The target is transcription factor Pcc1 from Methanomicrobia: MRGRAEIIFELPDSEVVLNALKPELDDDLHRGRVEIRAANNGLLLTVEGDDVVSLRAALNTWLRLVRICVEMIEI

The starting antibody Fv, with its heavy (HC) and light (LC) chains each numbered sequentially: VH: QVQLVQSGAEVKETGESLNISCKVSGNSSTGYWISWVRQMPGNGLEWMGRIYLSVGVTNYRPSFQGHVTISADKSTSTAYLQWRSLKASDTAMYYCARARPLRFGGIVLRYTFDIWGQGTMVTVSS VL: EIVMTQSPLTLPVTPGAPASISCRSSQSLLNFDGKNYLDWYLQKPGQSPQLLIYLASNRASGVPDRFSGSGSGTDFTLKISRVEAEDVGVYYCMQPFYDYDFGQGTRLEIK

The two are predicted to dock like this:
């Protein structure tokens, strides 16, 4: 049973953040399960999982990655 | 009371450009997806794409990708559907709809269209 | 893309009689949370669509209890226990999973 979830990140430097995240998107562990689209004022993260546990784990991982990228750009 | 108010009917010729609008009134929040839905004469409903007003991110049904442009003005809480060059086959009623999130815990899983605009009739003659 | 197939395409009903509309999806709409993600919309003559049912069986606000939804997986049904004149219009099922696919519509008519 598959699930899909979406998160909107409202942030200014969305293309910079997307470019910092691209290496993680190309990782074999994440391929085909995560999609990120950028716009002027933020990002859309879409994540798929086979069950609620795996979906929640993927969401938590990507929330942490986005936060790290945002903090590194600010420094 | 949140309402979606669409721009008025349009009568155009093939090859002209067009921009129709959908304004969210009654609430200043821009944290919503707005979808565009086409209804060709005598036919059913067809989802075209969506935009998240506050961010500007879009998704399109593949068959509409490149044929229309969806955009937004966050400051006016308005979504737009745009054509660079209209075709006779673009004659249709166009609705906008607000997507209400369906949540599981704190996670948004899906959406339902709980509020619809009144529709904008577009007639394209050659 | 999920193909949504409705039947019948036209449904003439005697006032006061029950009505039943079927919707079949090409893929299961059952999510891992145990819910079926299927909407029903009504478009009355000359009006925009309005939400009737979400999550297969939940009535939207203001929808009379003579409307009920049921089904699971790929097979769904909208029932009207006693059809009234104001129920005339086109009923659409829709899956909100990805690309928001609508059924072709069922036109309910009073005969």
């Amino acid at each position: 049973m598959r699930g899909r979830a979406e998160i909107i990140f409202e942030l200014p430097d969305s293309e910079v953040v997307l470019n910092a995240l691209k290496p993680e998107l190309d990782d074999d562990l994440h391929r085909g399960r995560v999609e990120i689209r950028a716009a002027n004022n933020g990002l859309l993260l879409t994540v798929e999982g086979d069950d609620v546990v795996s979906l929640r784990a993927a969401l938590n991982t990507w929330l942490r990655l986005v936060r790290i990228c945002v903090e590194m750009i600010e420094i | 009371q949140v309402q979606l108010v669409q721009s008025g009917a349009e009568v155009k010729e093939t090859g002209e450009s067009l921009n129709i609008s959908c304004k969210v009134s009654g609430n200043s929040s821009t944290g919503y997806w707005i979808s565009w839905v086409r209804q060709m004469p005598g036919n059913g409903l067809e989802w075209m794409g969506r935009i998240y007003l506050s961010v500007g991110v879009t998704n399109y049904r593949p068959s509409f990708q490149g044929h229309v442009t969806i955009s937004a003005d966050k400051s006016t809480s308005t979504a737009y559907l745009q054509w660079r060059s209209l075709k006779a086959s673009d004659t249709a009623m166009y609705y906008c709809a607000r997507a209400r999130p369906l949540r599981f815990g704190g996670i948004v899983l899906r959406y339902t269209f709980d509020i619809w605009g009144q529709g904008t009739m577009v007639t394209v003659s050659s | 893309e999920i193909v949504m197939t409705q039947s019948p395409l036209t449904l003439p009903v005697t006032p006061g009689a029950p009505a039943s509309i079927s919707c079949r999806s090409s893929q299961s709409l059952l999510n891992f949370d145990g819910k079926n993600y299927l909407d029903w919309y009504l478009q009355k003559p000359g009006q925009s669509p309005q939400l009737l049912i979400y999550l297969a069986s939940n009535r939207a606000s203001g929808v009379p209890d003579r409307f009920s939804g049921s089904g699971s997986g790929t097979d769904f049904t909208l029932k009207i226990s006693r059809v009234e004149a104001e129920d005339v219009g086109v009923y659409y099922c829709m899956q909100p999973f990805y690309d928001y696919d609508f059924g072709q519509g069922t036109r309910l008519e009073i005969k």

All structures and binding outcomes here are computed rather than measured.

## Mutant 1

LC Asn31 grazes target Met1, Arg2 and Gly3. How does LC N31S stack up against the starting sequence on binding?

Prediction: Roughly level. Serine brushes the same residues, so little seems to depend on this side chain here. The starting design remains the parent sequence.

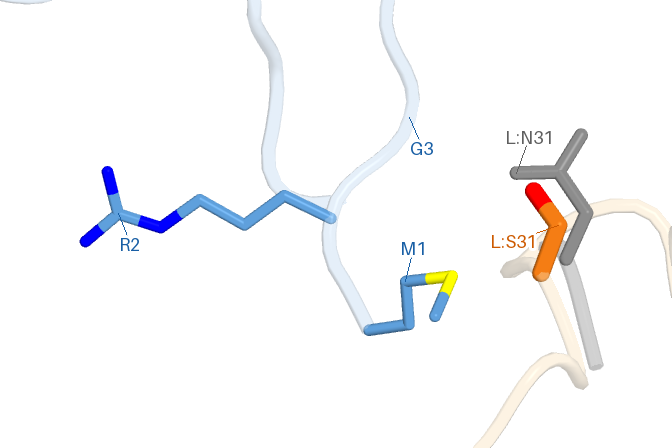
LC N31S, with the old side chain gray, the new one orange, and target Met1, Arg2 and Gly3 blue. These views use one predicted model apiece and draw its polar contacts as dashes; the text goes by what most predictions agree on, which may be fewer bonds.

## Mutant 2

HC Val57 rests on target Arg37 and Leu44, LC Leu30 on target Met1, and LC Phe32 on the target's first three residues, Asp51, Val52 and Leu55. In what direction, if any, does HC V57F + LC L30F + LC F32M move binding?

Prediction: Downward, so the parent sequence stays. Both LC positions keep their partners, and HC Phe57 reaches more of the target, but HC Val55 loses its backbone hydrogen bond to target Asn41. The larger ring may displace its loop, though no mutation is tested alone.

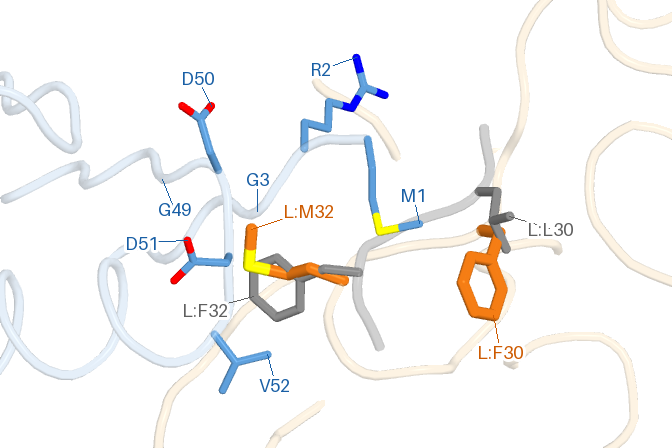
LC L30F + LC F32M near target Met1 to Gly3 and Gly49 to Val52.

## Mutant 3

HC Gly106 has no stable contact, HC Val108 pairs backbones with target Glu6, and HC Arg110 skims target Arg4. Does binding drop with HC G106L + HC V108I + HC R110N?

Prediction: No, it climbs, and this becomes the parent sequence. HC Ile108 keeps the backbone bond, while HC Leu106 and Asn110 find no lasting partner. The contacts do not explain the gain, though removing a positive charge near target Arg4 may help.

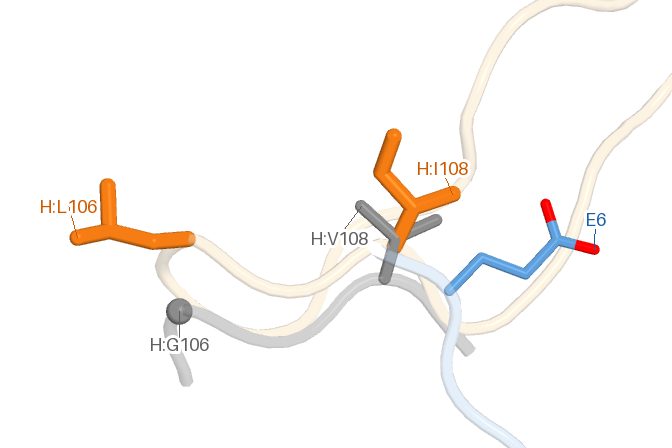
HC G106L + HC V108I with target Glu6.

## Mutant 4

HC Leu102, in the third heavy-chain loop, has no regular target partner. What is the expected effect of HC L102E?

Prediction: Enhanced binding, and the mutation is kept. Glutamate also lacks a partner, but LC Gln27 gains a hydrogen bond to target Arg2. The benefit may be indirect, through loop shape or charge.

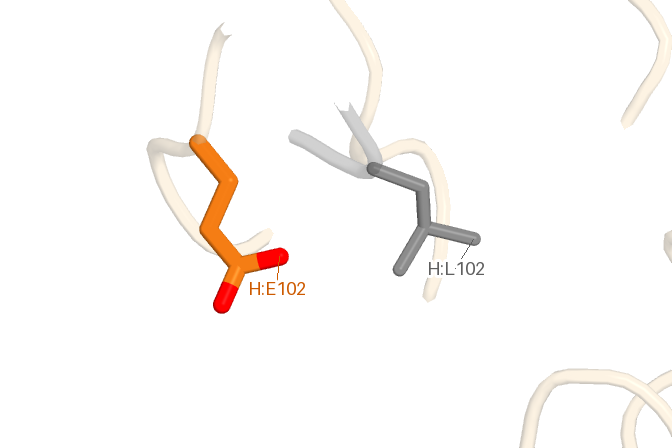
HC L102E, with the old binder laid onto the new pose and no target residue close enough to draw.

## Mutant 5

HC Gly31 and Ala99 lack stable contacts, while LC Tyr98 lies against target Arg4. Does HC G31D + HC A99S + LC Y98S give the target a stronger partner than the parent sequence?

Prediction: No, an equivalent one, which is set aside. LC Ser98 still meets target Arg4. HC Asp31 sits near the like-charged target Glu10, which loses its hydrogen bond to HC Ser54 without evident net cost.

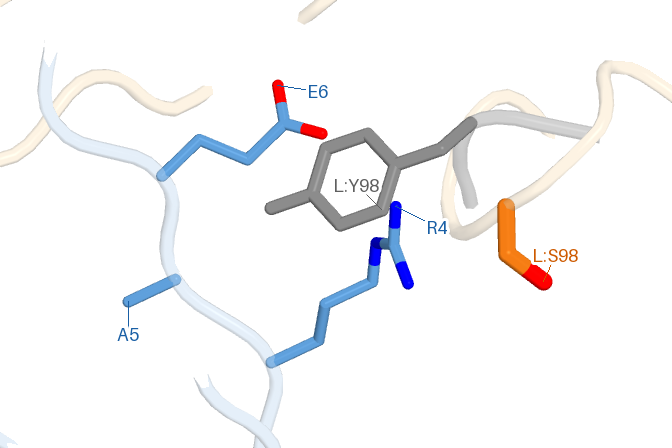
LC Y98S with target Arg4, Ala5 and Glu6.

## Mutant 6

HC Gly31, in the first heavy-chain loop, has no consistent contact. After HC G31D alone, does the antibody bind more or less avidly?

Prediction: Apparently neither, and the parent sequence stays. This time aspartate makes no steady contact, which probably explains the tolerance.

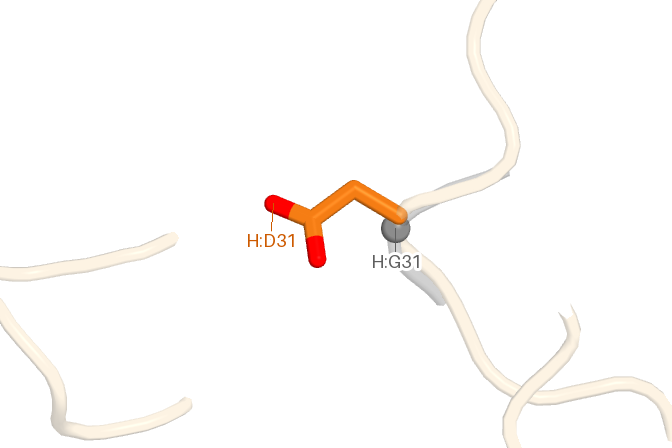
HC G31D, with no target residue close enough to draw.

## Mutant 7

LC Tyr98 leans on target Arg4. How does LC Y98S alone compare with the parent sequence?

Prediction: Roughly level, so tyrosine stays. Serine maintains the contact, suggesting that the ring is dispensable.

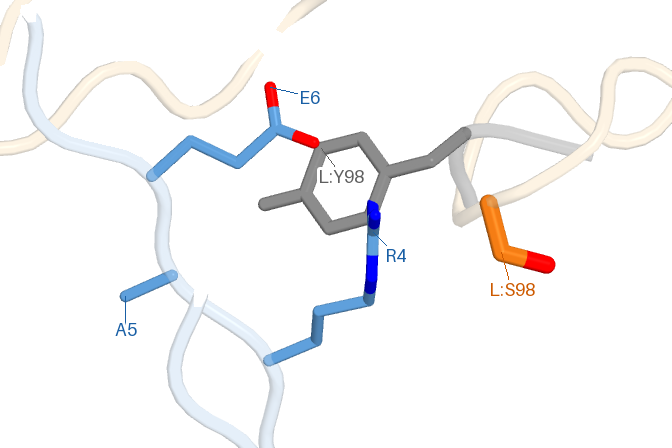
LC Y98S beside target Arg4, Ala5 and Glu6.

## Mutant 8

HC Leu109 has no firm contact, HC Tyr111 touches and hydrogen-bonds to target Glu6, and LC Tyr98 meets target Arg4. Which way, if any, does HC L109T + HC Y111S + LC Y98S move binding?

Prediction: It stays put, as does the parent sequence. HC Ser111 lets go of target Glu6, while HC Thr109 and LC Ser98 only brush target Arg4. A new contact between LC Phe97 and target Arg2 may offset the losses.

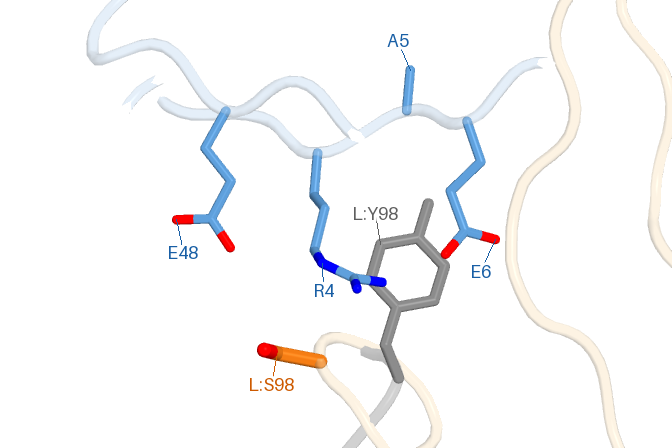
LC Y98S with target Arg4, Ala5, Glu6 and Glu48.

## Mutant 9

HC Val55 nestles among target Ile8, Glu10, Asn41 and Gly42, sharing a backbone hydrogen bond with that asparagine. Judge HC V55T: does binding drop?

Prediction: Yes, it drops, so valine stays. Threonine keeps the backbone bond but loses target Ile8, and nearby HC Val57 slips off target Arg37. A hydroxyl replaces a methyl with little change in size, so this site probably prefers a nonpolar group.

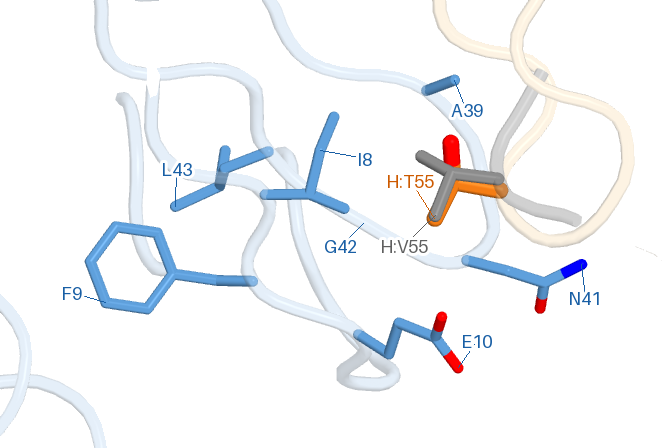
HC V55T among target Ile8, Glu10, Asn41 and Gly42.

## Mutant 10

In the current parent sequence, HC Leu106 touches target Ile7, LC Leu30 touches target Met1, and LC Asn31 hydrogen-bonds to the backbone of target Arg4. Does HC L106R + LC L30Y + LC N31L make a stronger partner?

Prediction: No, a weaker one, which is discarded. LC Tyr30 keeps target Met1, but HC Arg106 only grazes target Ile7 and Ile8, and LC Leu31 loses the hydrogen bond. Poorer packing, added positive charge or the missing bond could each contribute.

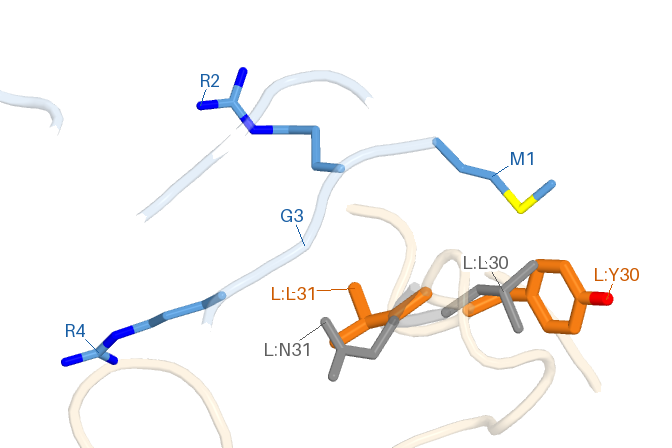
LC L30Y + LC N31L with target Met1 to Arg4.

## Mutant 11

HC Leu53, in the second heavy-chain loop, has no stable target contact. Is binding more or less avid after HC L53M?

Prediction: It looks unchanged, and leucine stays. Methionine finds no partner either, which likely explains the result despite small contact shifts elsewhere.

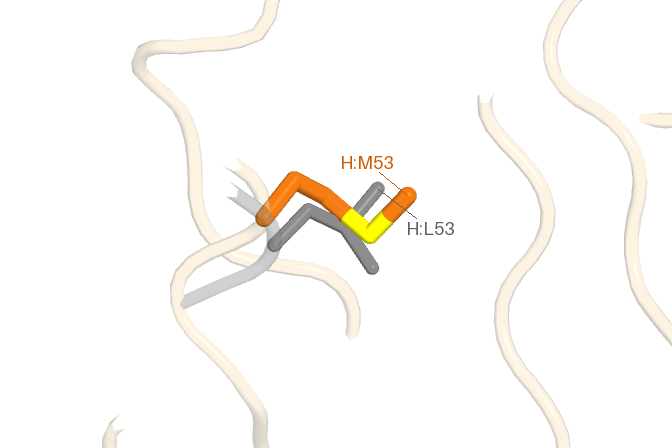
HC L53M, with no target residue within drawing range.

## Mutant 12

HC Asn59 skims target Arg37 and Leu44, LC Phe32 rests on target Gly3 and Leu55, and LC Tyr98 on target Arg4. How does HC N59L + LC F32I + LC Y98E stack up against the parent sequence?

Prediction: About even, so it is not adopted. HC Leu59 sits closer to the same partners, LC Ile32 adds contacts including a backbone bond to target Arg2, and LC Glu98 forms a salt bridge with that arginine. However, LC Asn31 and Phe97 lose hydrogen bonds to target Arg4, so gains and losses may cancel.

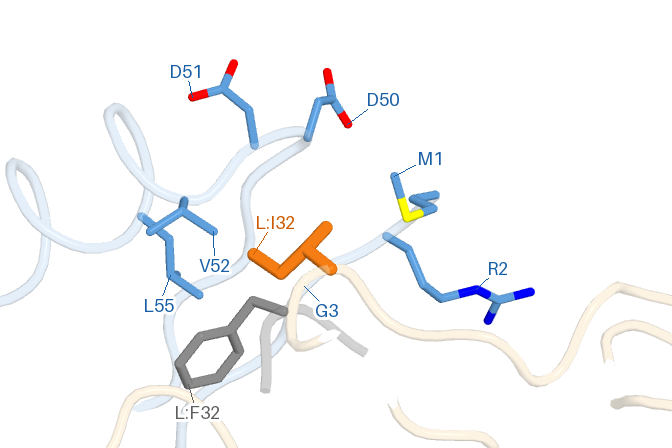
LC F32I with target Met1 to Gly3, Asp51, Val52 and Leu55.

## Mutant 13

LC Tyr98 contacts target Arg4. In what direction, if any, does LC Y98F shift binding?

Prediction: In neither direction, and the parent sequence stands. Phenylalanine lies against target Arg4 and Glu6, so the hydroxyl seems unnecessary.

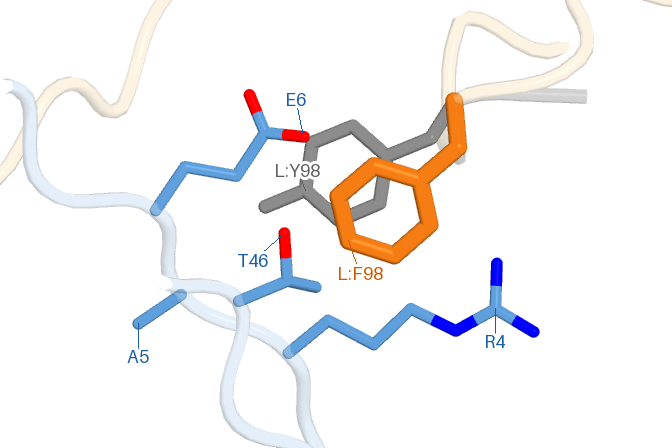
LC Y98F with target Arg4, Ala5, Glu6 and Thr46.

## Mutant 14

HC Arg100 and LC Pro96 lack lasting contacts, while LC Tyr98 touches target Arg4. Does binding drop with HC R100E + LC P96L + LC Y98S?

Prediction: No, it climbs, giving a new parent sequence. HC Glu100 and LC Leu96 also lack partners, and LC Ser98 keeps target Arg4. Target Arg2 trades its hydrogen bond with LC Gln27 for one with the LC Ser28 backbone, and meets LC Phe97. Since LC Y98S alone is neutral, the gain plausibly involves the charge reversal, a loop freed of proline, or the combination.

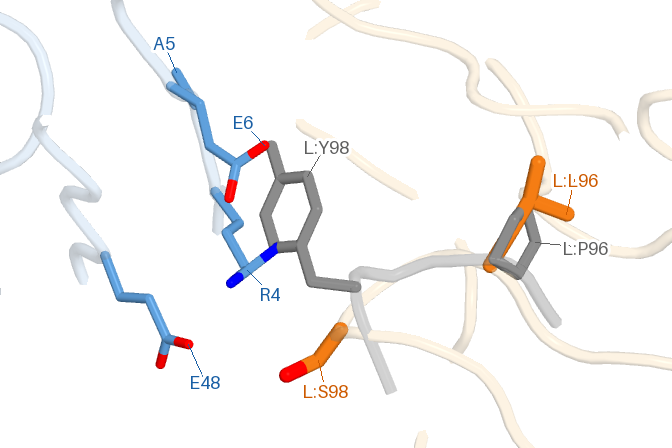
LC P96L + LC Y98S with target Arg4, Ala5, Glu6 and Glu48.

## Mutant 15

HC Leu53 still has no steady partner. What effect is expected from HC L53M in this parent sequence?

Prediction: No effect, and leucine stays. Methionine again makes no lasting contact, suggesting that this position lies outside the interface.

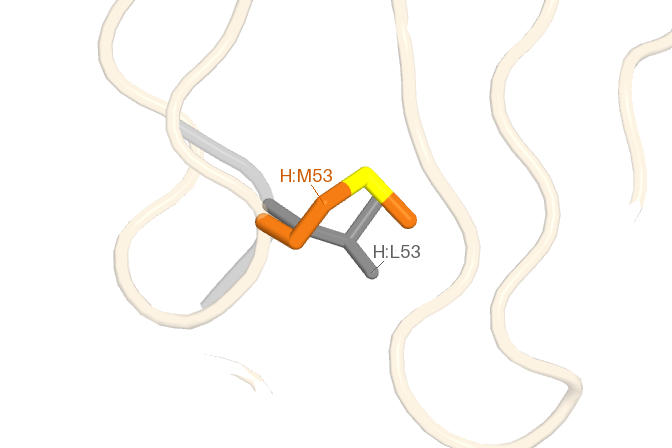
HC L53M, with no target residue near enough to show.

## What Pcc1 wants from a binder

The best design carries the mutations of mutants 3, 4 and 14: VH: QVQLVQSGAEVKETGESLNISCKVSGNSSTGYWISWVRQMPGNGLEWMGRIYLSVGVTNYRPSFQGHVTISADKSTSTAYLQWRSLKASDTAMYYCARAEPERFGLIILNYTFDIWGQGTMVTVSS VL: EIVMTQSPLTLPVTPGAPASISCRSSQSLLNFDGKNYLDWYLQKPGQSPQLLIYLASNRASGVPDRFSGSGSGTDFTLKISRVEAEDVGVYYCMQLFSDYDFGQGTRLEIK

It is predicted to bind far better than the start, with moderate confidence in the modelled interface.

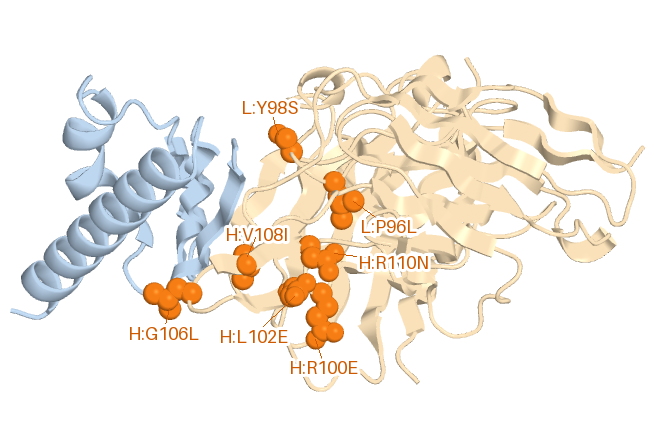
The final complex, with the target pale blue, the binder pale orange and side chains that differ from the start as orange spheres.

The predictions favor nonpolar side chains against the target's strands, supported by backbone hydrogen bonds. HC Trp33, Tyr52, Val55 and Val57 cover the patch around target Ile8 and Leu44. HC Leu106, Ile107, Ile108 and Leu109 together cover target Ala5 to Ile8 and the helical Leu59 and Leu63. Target Glu6 takes a salt bridge from HC Arg50 and a backbone bond from HC Ile108. The target's first four residues are met by hydrophobic LC Leu30, Phe32 and Phe97, with hydrogen bonds from LC Ser28 and Asn31.

The predictions also favor a less positive third heavy-chain loop, a feature of every improvement, although only HC L102E is tested alone. HC positions 31 and 53 and LC position 98 tolerate the replacements tried. The models argue against polar threonine at HC 55 and, less certainly because these mutations come in groups, against a bulky ring at HC 57, arginine at HC 106, aromatics at LC 30, leucine at LC 31 and methionine at LC 32. Extra contacts do not reliably improve predicted binding when existing hydrogen bonds are lost along the way.